Mutating a minibinder against a GNAT family acetyltransferase

The target is a GNAT family acetyltransferase from Gammaproteobacteria, or possibly one domain of it: MNISITSATLNDVIAITALTHELGYAANETKTQEWLTYILNSATHAVLIAVSGEALCGWIVVEKRISLEAGFKAEITGLVVSTQHRRAGVGNKLVQAAQVWATDLGLTRLAVHSNTTRDASHSFYQSLGFALKKTSHNYEKTI

The starting design is a 91-residue minibinder: QTFDLDRLANVYILEDGKLRPYDEPLPDEVKERIRKRLEELAKKYGDDFRKNTEASIYYYAPLADEPDYDYWYLIVRIGGELIIFRIIVRR

A model of the two together, with the target as the first chain:
């Protein structure tokens, strides 16, 4: 199975929306187009897609982040692999491409937050060389 | 097996960020390529395809450019599996 990774374009809105629904989010094409337009015009973001022939297999979003206490890093903010392709190395190829993107920007750290209830996600990232750094809570307030 | 796409799938257009029904006939090339993909899935999934398949077809209408290509998508759910084909047709 030949998997290629390319940058997403606005032509991919429909496929990205469908894959995002697979994550369980209530995304729609209108909002996806709005958000993808923003991300594609950002020098600090990349959206990459995985393709095998005509089949769309997954997407990844990676962002250049800055914190006052730790400086710059790349962070994976979303990774979706279709259930049909989950054991075909699609996730690995997407993460590798995000790492290349980060390295091309001069970044030396690649981070991700993984849900603590997903043991398979922990094993996946550790197999790619990620080390567990901390566990934290995510708090949100409507304003 | 030969599929009647007019009965089997809902067809939509995404234009200016809005999704709406696509009320035009599918172009012949698009229809045939979609039919071939559905035939492949029917062979691969057998009874699951016949019992648990939802299909939708999308035309993406890009905003400002006159591109050399039209983008069509076939989105198929077979039970819990999602399958997405991007079908690119030259203008």
């Amino acid at each position: 199975m030949n998997i290629s990774i390319t940058s997403a374009t606005l032509n991919d809105v429909i496929a990205i929306t469908a894959l995002t629904h697979e994550l369980g989010y209530a995304a729609n094409e209108t909002k996806t187009q709005e958000w993808l337009t923003y991300i594609l015009n950002s020098a600090t973001h990349a959206v990459l897609i995985a393709v095998s022939g005509e089949a769309l297999c997954g997407w990844i979003v990676v962002e250049k982040r800055i914190s006052l206490e730790a400086g710059f890093k790349a962070e994976i903010t979303g990774l979706v692999v279709s259930t049909q392709h989950r054991r075909a190395g699609v996730g690995n190829k997407l993460v590798q491409a995000a790492q290349v993107w980060a390295t091309d920007l001069g970044l030396t750290r690649l981070a991700v937050h993984s849900n603590t209830t997903r043991d398979a996600s922990h094993s996946f990232y550790q197999s790619l060389g990620f080390a567990l750094k901390k566990t934290s809570h995510n708090y949100e307030k409507t304003i | 097996q030969t599929f009647d796409l007019d009965r089997l799938a809902n067809v939509y257009i995404l234009e200016d960020g809005k999704l709406r029904p696509y009320d035009e006939p599918l172009p012949d090339e698009v229809k045939e390529r979609i039919r071939k993909r559905l035939e492949e899935l029917a062979k691969k999934y057998g009874d699951d395809f016949r019992k648990n398949t939802e299909a939708s077809i999308y035309y993406y209408a890009p905003l400002a450019d006159e591109p050399d290509y039209d983008y069509w998508y076939l989105i198929v759910r077979i039970g819990g599996e999602l399958i997405i084909f991007r079908i690119i047709v030259r203008r």

The site spans a helical surface of the target and a neighboring strand. Binder strand 5 pairs with that strand edge through backbone hydrogen bonds, from I84 to target L56 and from R86 to target E54. Binder L82 and I84 cover a hydrophobic patch formed by target A15, A18, L19 and L56, while tyrosines on binder strands 3 and 4 gather around target N11 and I14. Salt bridges link binder R86 to target D12, and binder R33 and R37 to target E54.

All structures and outcomes here are model predictions, and none is an experimental measurement. Each design is made from the best one so far, called the incumbent.

Design 1 puts R33L and F85T on the binder; predicted affinity falls sharply relative to the incumbent. In the starting design, R33 on helix 1 forms a salt bridge with target E54, and F85 lies against target E54 and A55. The variant cannot be placed reliably on the target. Losing a large ring beside the paired strands is a plausible cause, but the two mutations are not separated.

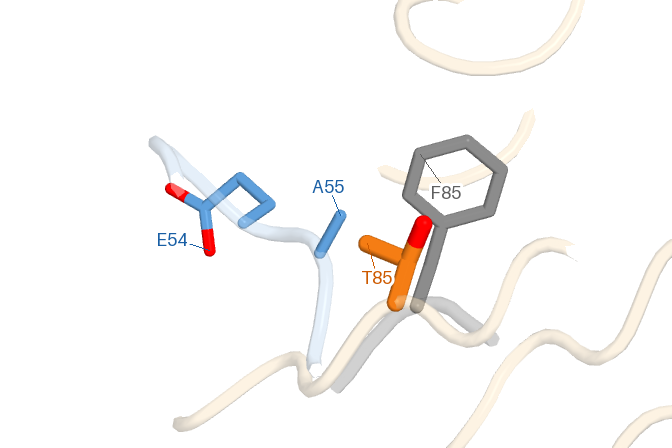
Binder F85T beside target E54 and A55, with the old side chain gray, the new one orange and target residues blue. Throughout, dashed lines are the polar contacts of just the one model drawn; the text follows the consensus of the predictions, so the two can differ.

Design 2 carries Y71L and L82R. Benchmarked against the incumbent, it ranks far lower for predicted binding. Y71 rests on target N11 and L82 on target A18, L19 and E22, so the pair removes an aromatic face and brings a charge to a largely nonpolar surface. Either could hurt, and there is no dependable bound structure to say which.

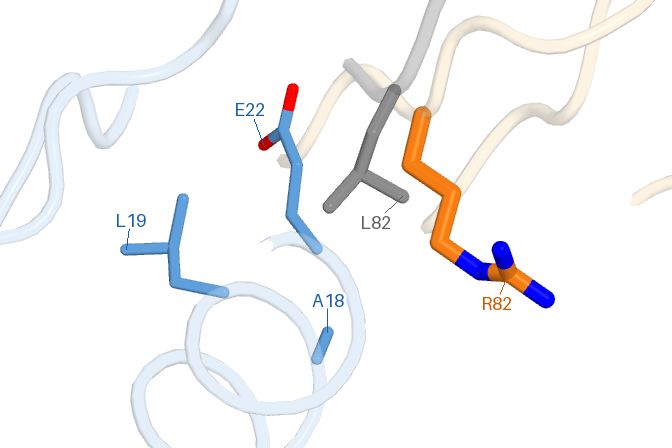
Binder L82R, laid onto the earlier design's pose, with target A18, L19 and E22.

Bearing K18H and Y58V, design 3 is expected to bind much less strongly. Binder K18 only grazes target T30, whereas Y58 packs against target I14. The new contacts are uncertain, but a short valine may fail to reach I14, which makes Y58V the likelier culprit.

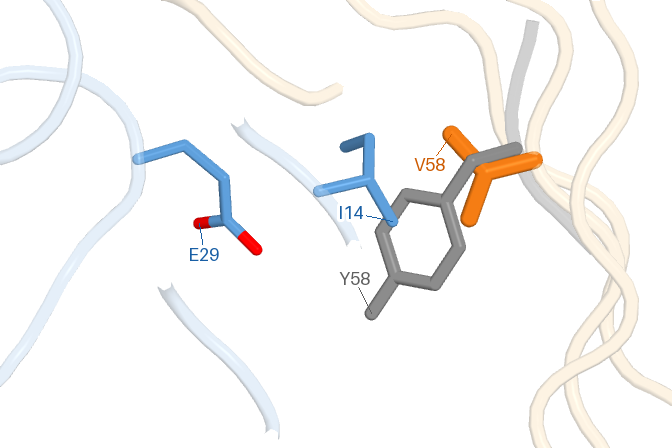
Binder Y58V with target I14 and E29.

Design 4 makes the single mutation P62T; computed affinity decreases relative to the incumbent. Proline and threonine both just brush target N11 from a binder loop, so the contacts do not explain the loss. Proline restricts the backbone and may help this loop hold its shape.

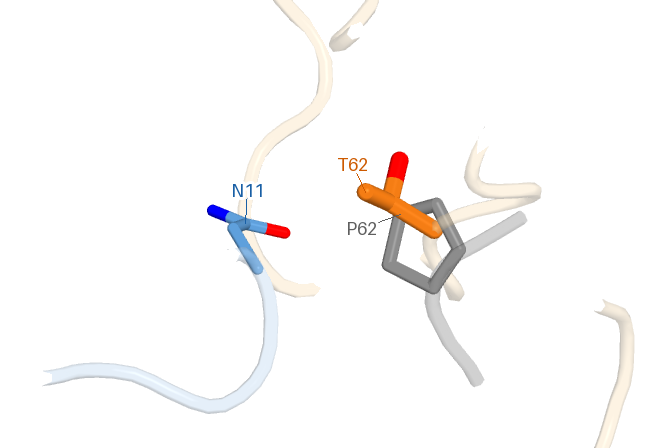
Binder P62T with target N11.

Design 5 combines L14I and Y73W, and against the incumbent it ranks far lower for modelled binding. Binder L14 sits on target V13, I14 and E29. Y73 lies against target N11, I14 and A15 and hydrogen bonds to the N11 backbone. No trustworthy complex emerges for the variant. Tryptophan may be too bulky for this central spot, though the beta-branched isoleucine could also fit poorly.

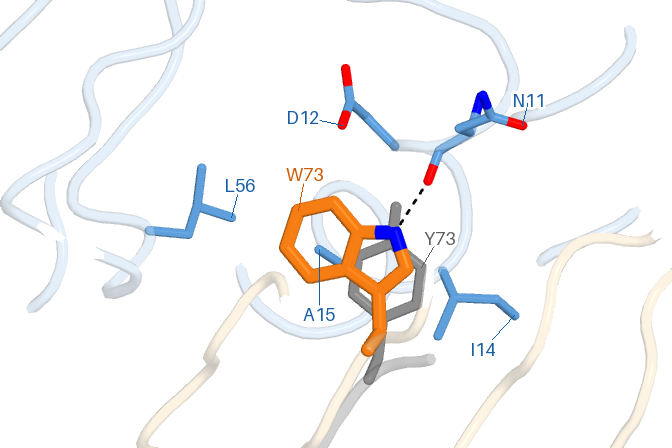
Binder Y73W with target N11, D12, I14, A15 and L56.

With L14Y and F85Y, design 6 is predicted to bind more strongly, and it becomes the incumbent. Y14 keeps the leucine's contacts with target V13, I14 and E29, and also reaches target Q33, packing against it and forming a hydrogen bond. Y85 touches target E54 and A55 just as phenylalanine does.

Elsewhere, binder D16 gains a hydrogen bond to target Q33 and binder Y60 bonds to the backbone of target N11 and V13, while some packing on target L10, I14 and A18 is lost. Tyrosine at 14 seems well suited to a place where nonpolar surface meets a polar rim, although the gain belongs to the pair.

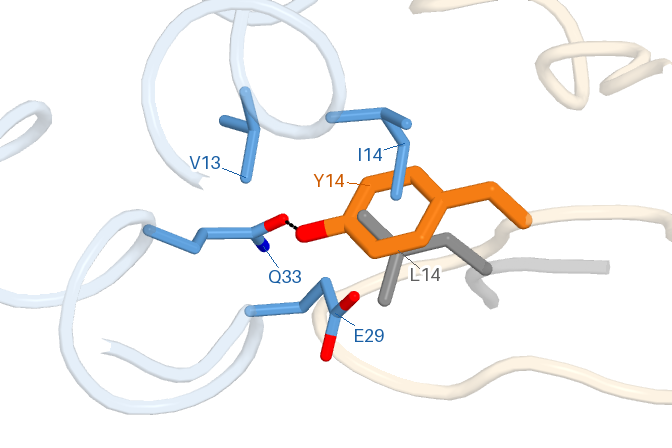
Binder L14Y with target V13, I14, E29 and Q33.

Design 7 introduces L19Y and R33N on the binder; predicted affinity drops far below the incumbent's. Binder L19 skims target I14 and E29, and the tyrosine skims only E29. N33 replaces the salt bridge to target E54 with a hydrogen bond. Binder R37 also stops packing against E54, and binder D16 loses its bond to target Q33. These modest shifts do not readily account for so large a fall.

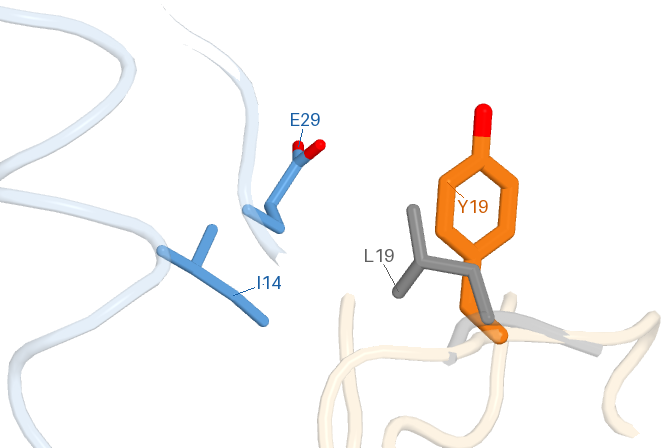
Binder L19Y with target I14 and E29.

Design 8 carries I83H alone. Set against the incumbent, it ranks higher for predicted binding and is carried forward. Both side chains lie against target Q84, and a polar ring is plausibly a better neighbor for a glutamine amide than a hydrocarbon is. Binder Y73 also picks up packing on target L56. Hydrogen bonds from binder D16 and G17 to target Q33 disappear, which suggests they are dispensable.

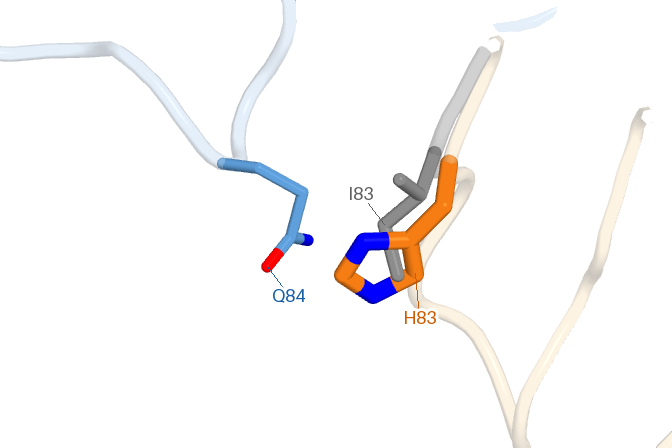
Binder I83H with target Q84.

Bearing L19E and Y73R, design 9 is computed to bind far less strongly, and its position on the target is unresolved. In the incumbent, binder L19 rests against target E29, so a glutamate there could be repelled. Y73 packs against target N11, A15 and L56 and hydrogen bonds to target D12 and the N11 backbone. Arginine might pair with D12, but it lacks the aromatic ring. Both replacements of Y73 accompany large losses, though neither is tested alone.

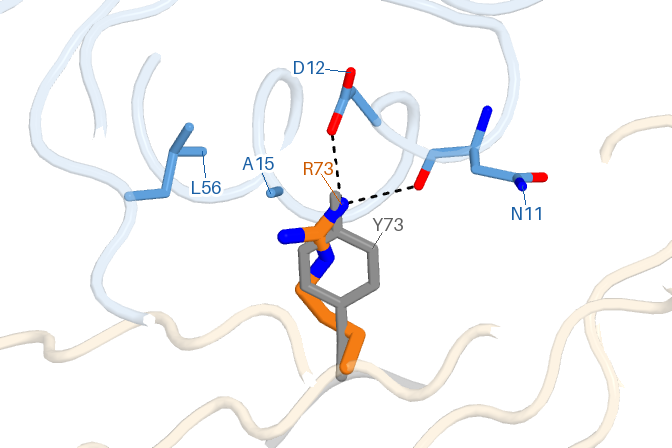
Binder Y73R with target N11, D12, A15 and L56.

Design 10 places Y60L and R86Y on the binder; modelled affinity decreases steeply. Y60 packs against target N11 and I14 and hydrogen bonds to the backbone there. R86 forms the salt bridge with target D12, touches target L56 and pairs with the backbone of target E54. The variant has no credible docked structure to inspect. Tyrosine cannot supply the positive charge facing D12, which is a reasonable suspect, but the leucine may contribute.

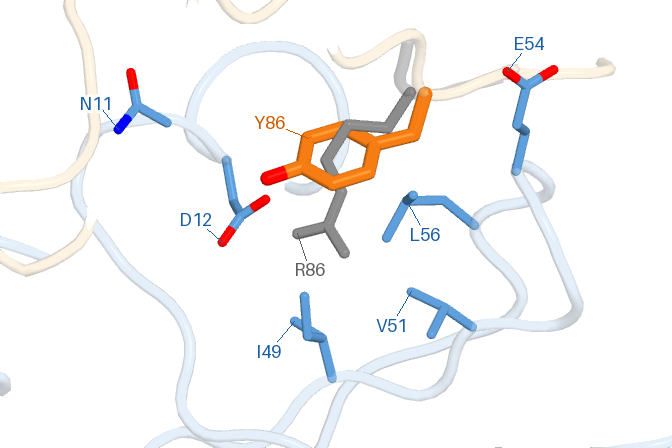
Binder R86Y, laid onto the earlier design's pose, with target N11, D12, I49, V51, E54 and L56.

Design 11 pairs Y60I with Y71W. Benchmarked against the incumbent, it ranks higher for predicted binding, and both mutations are kept. I60 gives up the tyrosine's hydrogen bonds to the backbone of target N11, V13 and I14, and retains only packing on N11. W71 lies against N11 as Y71 does. Binder Y73 loses its bond to the N11 backbone, and binder R86 its contact with target L56.

Since contacts are only lost, they do not explain the gain. The broader indole may cover N11 better, and isoleucine is comfortable in a strand. The Y60 hydrogen bonds appear unnecessary, at least alongside W71, which adds to the suspicion on R86Y in design 10.

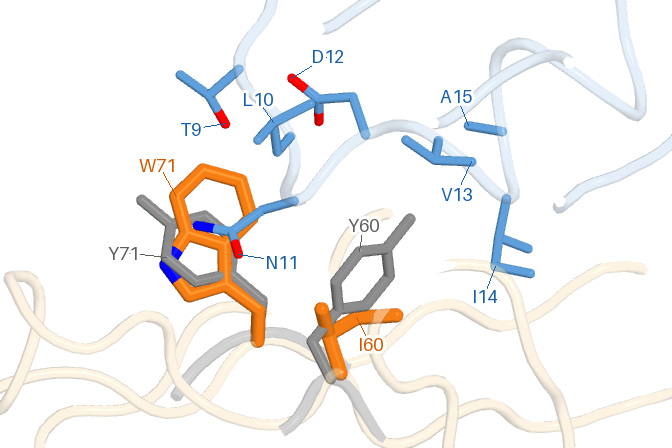
Binder Y60I and Y71W with target T9, L10, N11, D12, V13, I14 and A15.

With L19F on the binder, design 12 is expected to bind with about the same strength, so leucine stays. Phenylalanine keeps the contact with target E29 and adds one with target I14. Extra packing from this position apparently buys little.

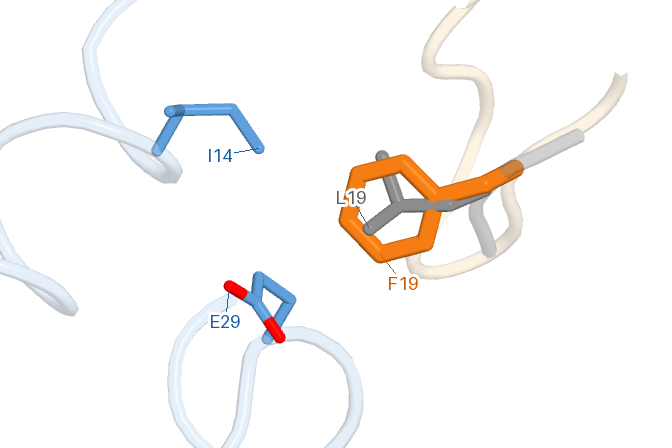
Binder L19F with target I14 and E29.

Design 13 makes L82A and I84L; predicted affinity decreases relative to the incumbent. L82 covers target A18, L19 and E22, whereas alanine makes only glancing contact with target E22, S82 and Q84. L84 preserves the backbone bond to target L56 and the packing on target A15 and L19, but its side chain trades L56 for A18. Contacts also shift around binder Y73 and I75. Uncovering part of the hydrophobic patch is a likely cost, and either mutation could share in it.

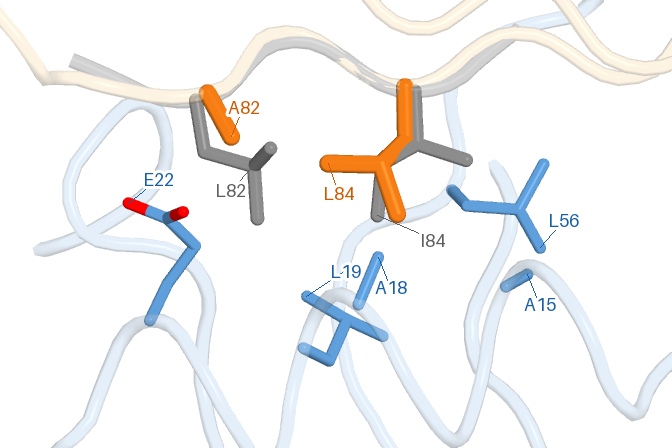
Binder I84L and L82A with target A15, A18, L19, E22 and L56.

Design 14, with R33K and L63H, ranks about level with the incumbent for computed binding and is not adopted. K33 makes no lasting contact with the target, so the arginine's salt bridge to target E54 is gone. L63 lightly touches target L10 and N11, and histidine brushes only L10. Unless the mutations offset each other, that salt bridge matters little, and its loss alone is a poor explanation for designs 1 and 7.

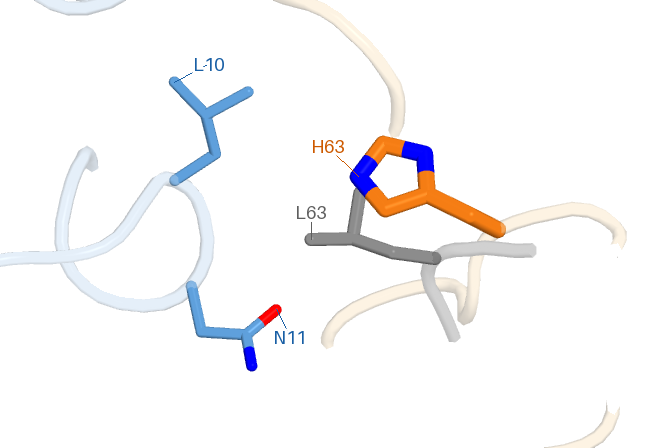
Binder L63H with target L10 and N11.

Bearing G17T and L82R, design 15 is predicted to bind less strongly. T17 keeps the backbone hydrogen bond to target T30 and adds packing on target T30 and Q33. R82 forms a salt bridge with target E22 and lies against target A18 and H21, but leaves target L19. Binder Y14 and Y73 gain hydrogen bonds to the target backbone, while some packing on target D12 and I14 goes.

Every design that replaces L82 fares worse, which suggests that nonpolar cover over target L19 is worth more than a new charge pair. Each has a second mutation, however, and here the loss of glycine could strain the loop.

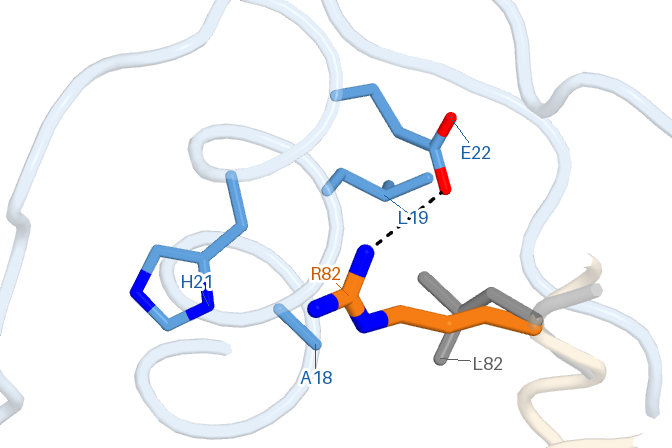
Binder L82R with target A18, L19, H21 and E22.

Design 16 makes the reversion Y85F; modelled affinity roughly matches the incumbent's, and tyrosine remains. Either ring lies against target E54 and A55. The hydroxyl seems to add little, which points to L14Y as the useful half of design 6.

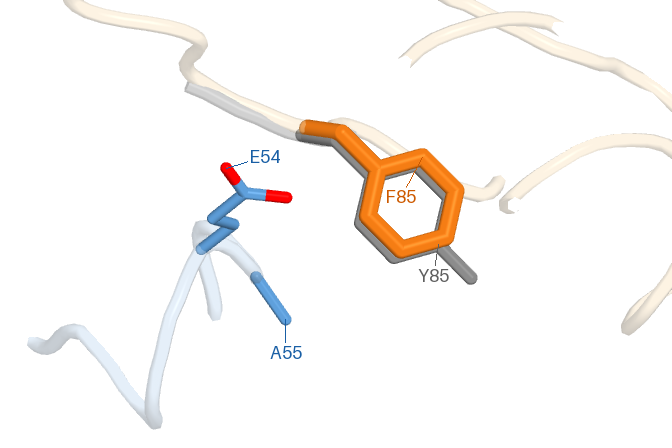
Binder Y85F with target E54 and A55.

Design 17 carries R37H and L63N. Compared with the incumbent, it ranks higher for predicted binding and takes its place. H37 still packs against target E54, with a hydrogen bond instead of the salt bridge. N63 turns a marginal contact with target L10 and N11 into a hydrogen bond to N11. Binder Y85 no longer packs against E54. A small amide plausibly suits the polar N11 better than leucine does, but neither mutation can be credited alone.

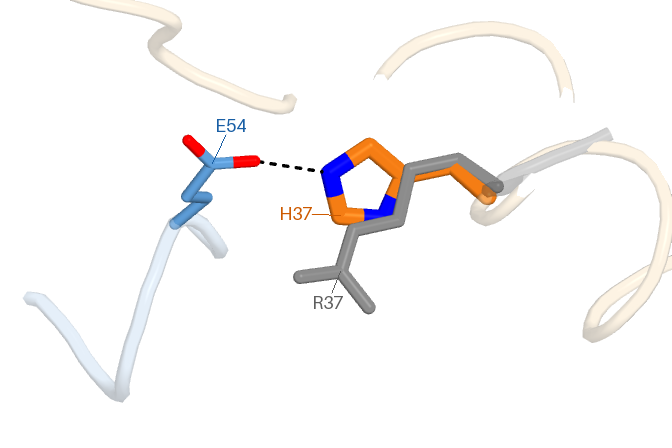
Binder R37H with target E54.

With I34V and R90P, design 18 is expected to bind with essentially unchanged strength, and the incumbent stands. Neither binder position holds a persistent contact with the target before or after mutation, which fits the neutral result.

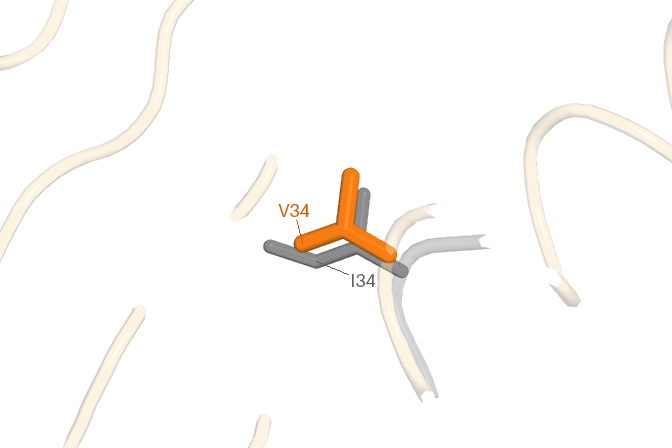
Binder I34V, with no target residue close enough to be drawn.

The best design overall is design 17, which ranks far above the start for predicted binding and has a confidently modelled interface. It carries L14Y, R37H, Y60I, L63N, Y71W, I83H and F85Y.

Its sequence is: QTFDLDRLANVYIYEDGKLRPYDEPLPDEVKERIRKHLEELAKKYGDDFRKNTEASIYYIAPNADEPDYDWWYLIVRIGGELHIYRIIVRR

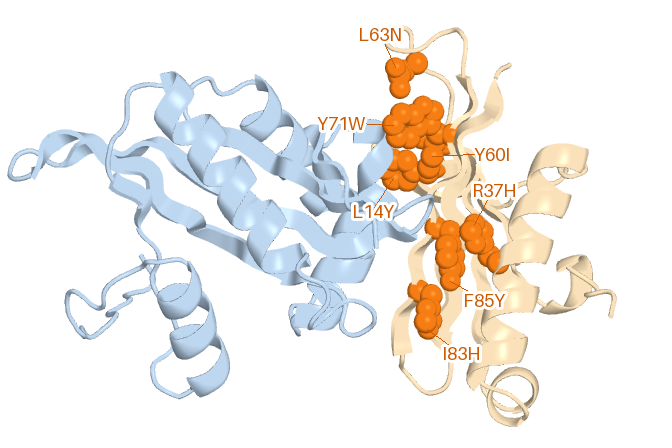
The whole final complex, with the target pale blue, the binder pale orange and the side chains that differ from the start shown as orange spheres.

The predictions favor a binder that pairs its strand with the target backbone at E54 and L56 and covers the adjacent hydrophobic patch. That core uses leucine at binder position 82 and isoleucine at 84 over target A15, A18, L19 and L56, with tyrosine at 73 and arginine at 86 engaging target D12. Either phenylalanine or tyrosine serves at 85, next to target A55.

Around the core, the predictions favor rings and neutral polar groups. Binder Y14 and Y58 lie on target I14, with Y14 reaching target Q33, and binder H83 meets target Q84. Binder I60, N63 and W71 surround target N11, and binder H37 bonds to target E54, though these residues are supported only as pairs of mutations.

The predictions disfavor replacing binder P62 with threonine. On the weaker evidence of paired mutations, they also disfavor shrinking the rings at 58, 71 or 85, putting tryptophan or arginine at 73, shortening or charging L82, and removing the positive charge at 33 or 86. An added contact or salt bridge does not by itself improve predicted binding, especially if it leaves the hydrophobic patch less well covered.